How can a small helical protein grip a surface crowded with positive charge? This site on a DUF1801 domain-containing protein from an Ignavibacteria bacterium mixes lysines and arginines with exposed nonpolar side chains, so a binder must accommodate both. All structures and effects here are computed, and none are measured.

Target: MTEQTDVEEYLRTFEHPNKEVLLRVREIILGVDPKIQEGIKWKVPSFRTTEFFATFHVRSKKGMGLVLHFGAKKRQDLPERSTISDPTNLLEWLSDDRAMITFGSIQEVDKSEHEFANIIRQWSKLV

Starting 63-residue binder: SKEELRRRLLRIAVRIADRPYDRIAEIEEHSGASPEEIKAMQDADFELFLDMLGDVDEAVAAQ

Each round makes swaps in the parent, the best binder so far.

Q: Binder F46, on helix 2, rests against target W42, H69, A72 and R98. Does F46M bind more tightly or more loosely?

A: More tightly, by prediction, and it becomes the parent. Methionine keeps the same partners, and its flexible chain may fit among them better than a rigid ring.

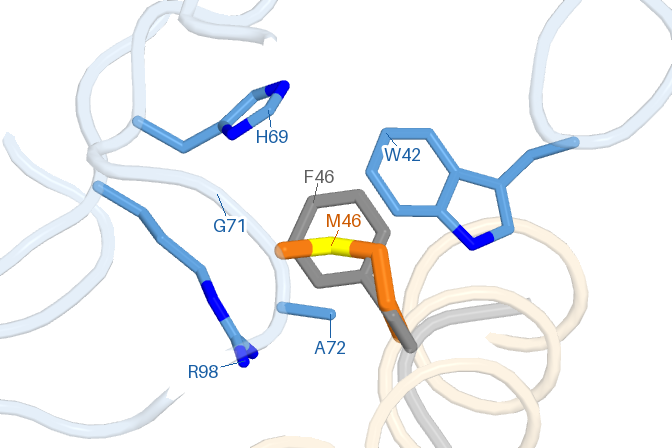
F46M beside target W42, H69, A72 and R98, with the old side chain gray, the new one orange and target residues blue. In every panel, a dashed line is a polar contact in that particular model; the text counts only contacts that most of the models share.

Q: On helix 1, binder R6 pairs with target E92 near K62, and binder Y21 lies against target K74, R75 and Q76. How does R6Q/Y21W affect affinity?

A: Predicted affinity falls sharply. Glutamine hydrogen-bonds to K62 but gives up the salt bridge, while tryptophan retains only K74. Either change could be responsible.

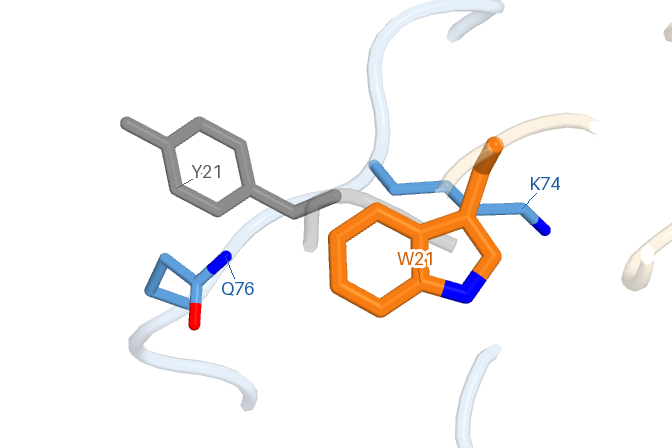
Y21W near target K74 and Q76, with the old binder laid onto the new pose.

Q: Binder D18 forms salt bridges with target K74 and R98 near D97, and binder I24 grazes K74. What is expected of D18A/I24V?

A: Probably diminished binding. Neither smaller residue holds on to the target. The lost charge pairing is a plausible cause, though the swaps are not separated.

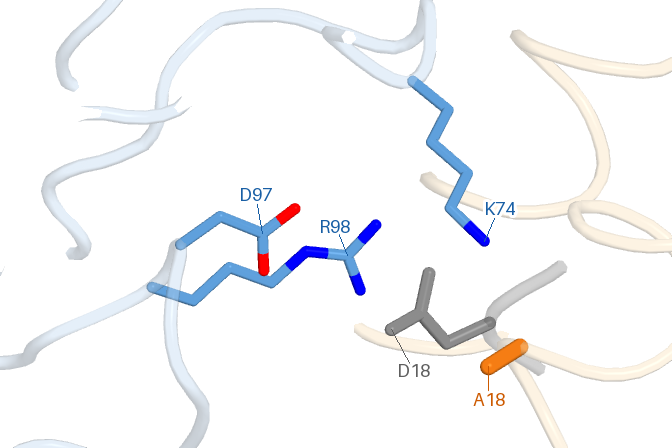
D18A near target K74, D97 and R98.

Q: Binder M46 nestles among target W42, H69, A72 and R98. Would binding suffer with M46Q?

A: No, it is predicted to hold steady, and the parent stays. Glutamine still meets W42 and A72 and hydrogen-bonds to H69 and the target's G71 backbone, perhaps making up for lost nonpolar contact.

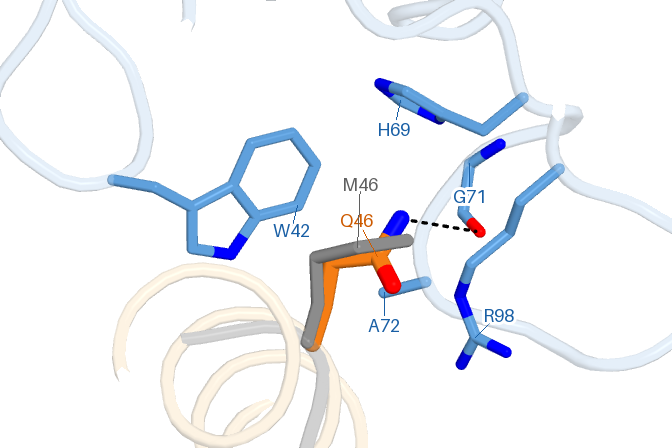
M46Q among target W42, H69, G71, A72 and R98.

Q: Binder V14 touches target S95, and binder E58 pairs with target R59. Gain, loss or no change from V14S/E58W?

A: A large predicted loss. Serine only brushes target L94 and S95, while tryptophan leaves R59 for target K61. Reduced nonpolar cover, the added bulk or both may be costly.

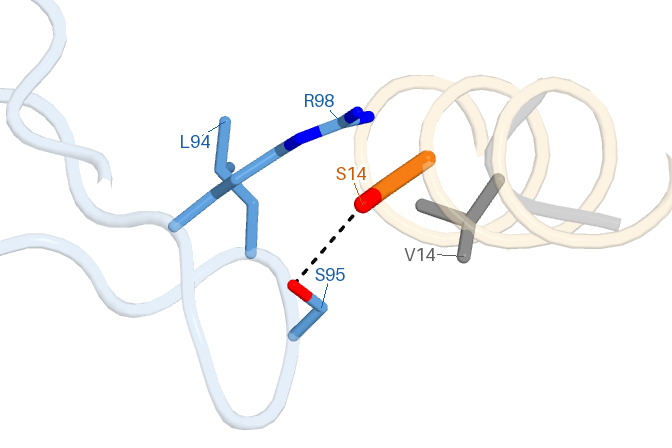
V14S near target L94, S95 and R98.

Q: Binder L50 leans on target W42. Does L50Y tighten or loosen binding?

A: It loosens it in the model, although tyrosine reaches target T55 and V67 as well as W42. Its ring and hydroxyl may be too bulky or too polar for this spot.

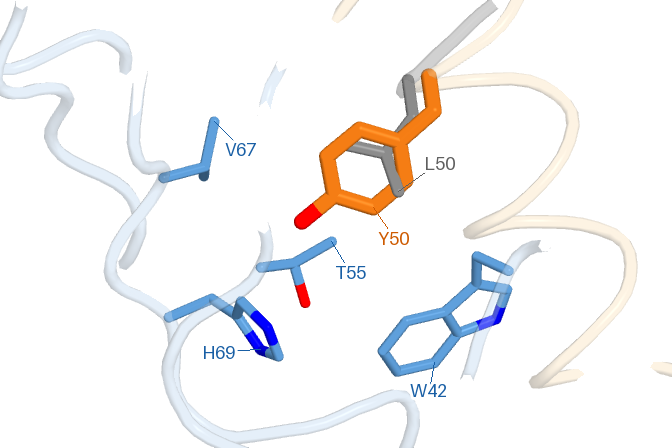
L50Y beside target W42, T55, V67 and H69.

Q: Binder Y21 lies along target K74, R75 and Q76. What does Y21R do to affinity?

A: Predicted affinity increases, and this is the new parent. Arginine rests against target K74 and R98 and forms a salt bridge with D97, which apparently outweighs the nearby positive charge. Binder D22 and E28 also pair with target K74 and K73 respectively, while binder D18 lets go of R98.

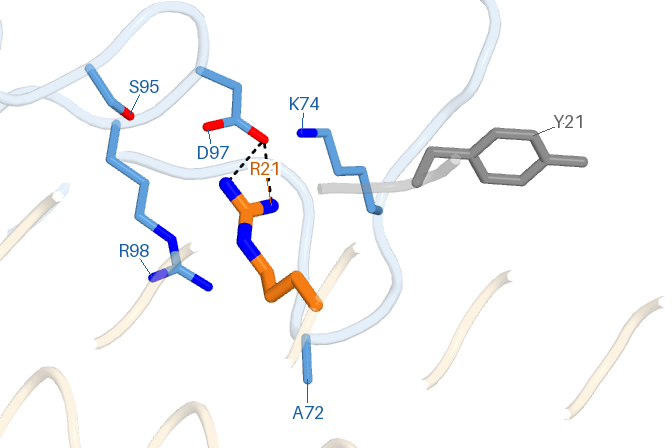
Y21R near target K74, D97 and R98, with the old binder laid onto the new pose.

Q: Binder R6 bridges to target E92 near K62, and binder A61 just reaches target K61. What is the expected outcome of R6N/A61G?

A: Probably much weaker binding. Neither replacement keeps a lasting contact. Removing R6 again accompanies a steep drop, hinting that its salt bridge matters, but glycine could also fray the end of helix 2.

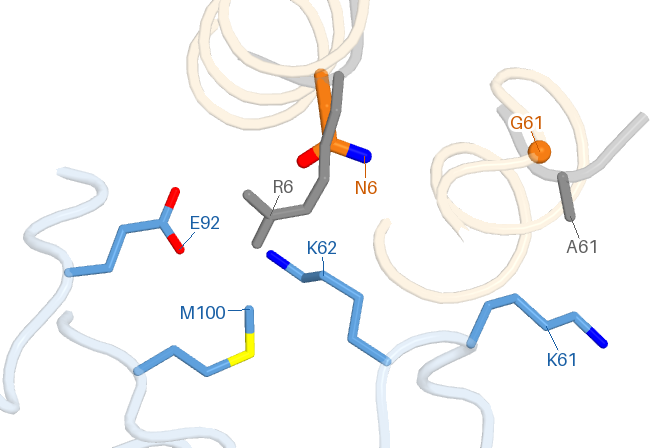
R6N/A61G with target K61, K62, E92 and M100.

Q: Binder I12 has no lasting contact with the target. Would I12R hurt binding?

A: No, predicted binding stays about level, and the swap is not kept. Arginine finds no partner either, which likely explains the tolerance.

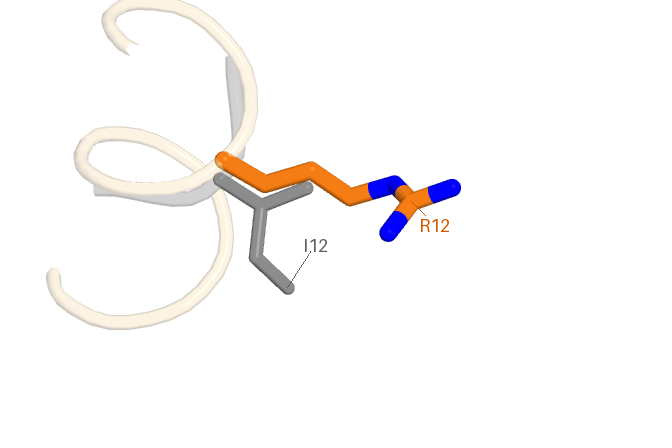
I12R, with no target residue close enough to draw.

Q: Binder D57 hydrogen-bonds to target H57 and touches target K61. Is D57Y a gain, a loss or neither?

A: A computed loss. Tyrosine lies against target H57 and S60 without that hydrogen bond. A small acid probably suits this lysine-bearing loop better.

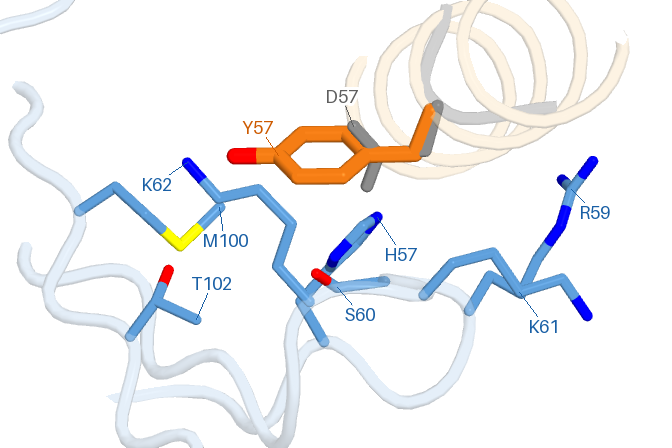
D57Y near target H57, S60 and K61.

Q: Binder E28 forms a salt bridge with target K73. Would E28F bind more or less tightly than the parent?

A: Less tightly, the prediction says. Phenylalanine makes no persistent target contact, so a useful charge pair seems to be traded for nothing.

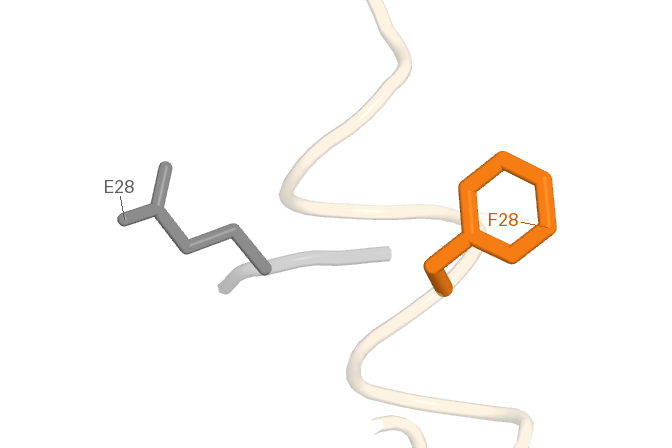
E28F, with the old binder laid onto the new pose and no target residue close enough to draw.

Q: Binder R21 lies against target K74 and R98 and pairs with D97. What is the effect of R21H on affinity?

A: Modelled affinity decreases. Histidine keeps only K74, and the salt bridges from binder D22 and E28 disappear. Shorter and mostly neutral, it presumably cannot replace arginine at D97.

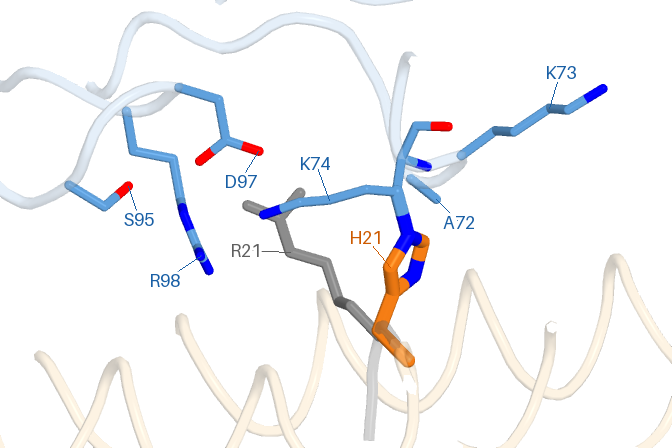
R21H near target K74, D97 and R98.

Q: Binder E37 is clear of the target, while binder Q42 touches target A72 and K73. What should we expect from E37R/Q42R?

A: Probably unchanged binding, so the parent stands. R37 finds no partner. R42 keeps glutamine's contacts, and its flexibility may soften the repulsion from K73.

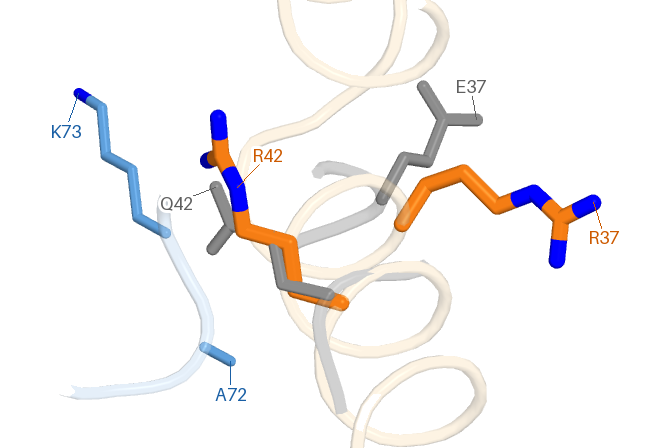
E37R/Q42R with target A72 and K73.

Q: Neither P20 nor E37 of the binder holds a target contact. Would binding suffer with P20R/E37R?

A: No, it is predicted to improve, and both swaps enter the parent. Neither arginine engages the target, so direct contacts do not explain this. Replacing proline may steady helix 1 beside R21, but P20R is never tried alone. Elsewhere, binder F49 meets target L94, and binder D57 hydrogen-bonds to the target's K61 backbone.

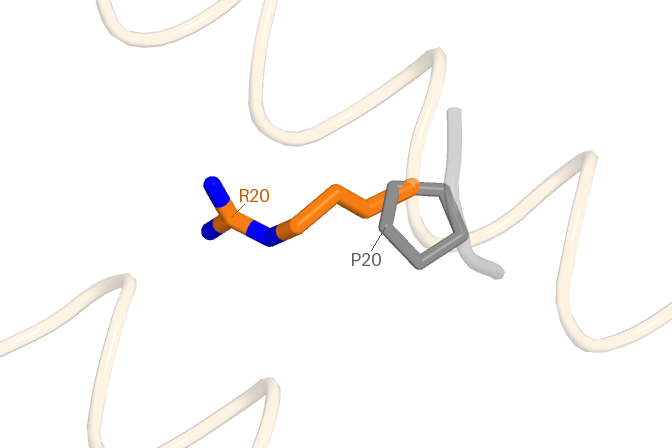
P20R, with no target residue close enough to draw.

Q: Binder F49 sits against target L94 and R98. Gain, loss or no change from F49Y?

A: No predicted change, and phenylalanine stays. Tyrosine keeps both partners, suggesting that the ring does the work and the hydroxyl adds little.

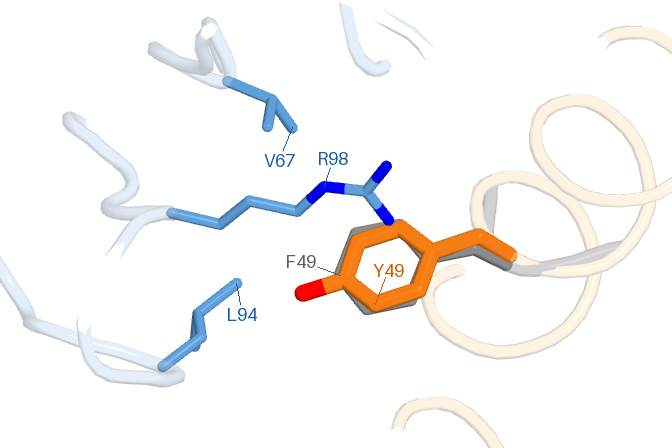
F49Y beside target V67, L94 and R98.

Q: Binder E58 pairs with target R59. Does E58A bind more tightly or more loosely?

A: Neither: it is expected to bind about as well, and is not adopted. Alanine loses the salt bridge, but binder G54 gains a backbone hydrogen bond to R59, and binder D51 and D55 may already supply enough charge. The lost pair alone is therefore unlikely to explain the V14S/E58W result.

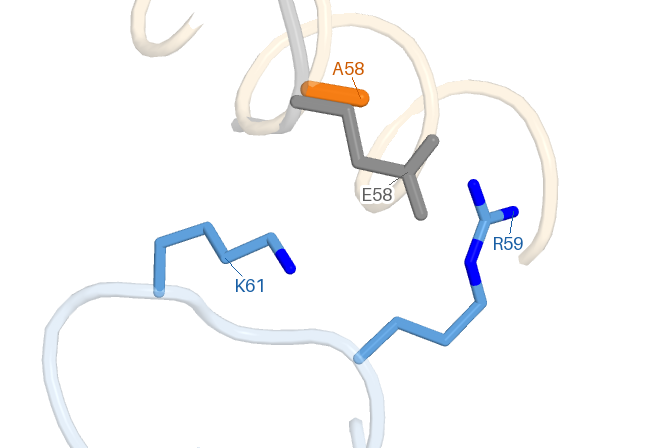
E58A near target R59 and K61.

The best design overall carries P20R/Y21R/E37R/F46M. It is predicted to bind far better than the starting binder, with a confidently modelled interface.

Final binder: SKEELRRRLLRIAVRIADRRRDRIAEIEEHSGASPERIKAMQDADMELFLDMLGDVDEAVAAQ

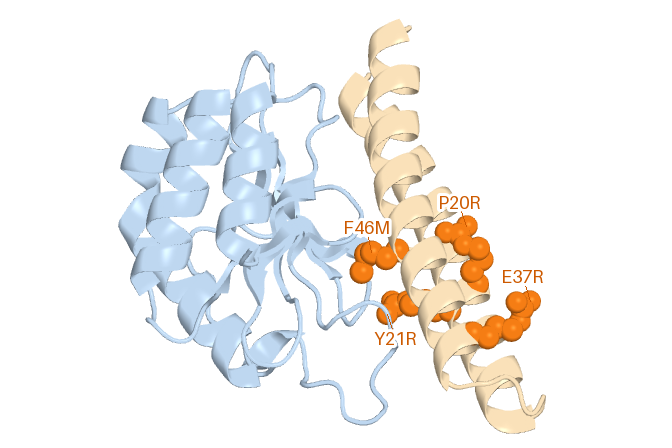
The final complex, with the target pale blue, the binder pale orange and side chains that differ from the start as orange spheres.

What does this target want from a binder? At the center, the predictions favor a flexible methionine or glutamine at binder position 46 against target W42 and H69, leucine over tyrosine at 50, and phenylalanine or tyrosine at 49 against target L94 and R98. Around that center they favor matched charges: arginine at 21 for target D97, glutamate at 28 for target K73, and aspartate at 57 beside target K61.

Evidence from paired swaps is less certain, but supports keeping binder R6 for target E92, keeping binder V14 near target L94, and taking R20 and R37 together. Binder positions 12 and 58 tolerate arginine and alanine respectively. The predictions discourage replacing the acids at 28 and 57 with aromatic rings, shortening R21, or assuming that a larger side chain helps simply because it touches more of the target.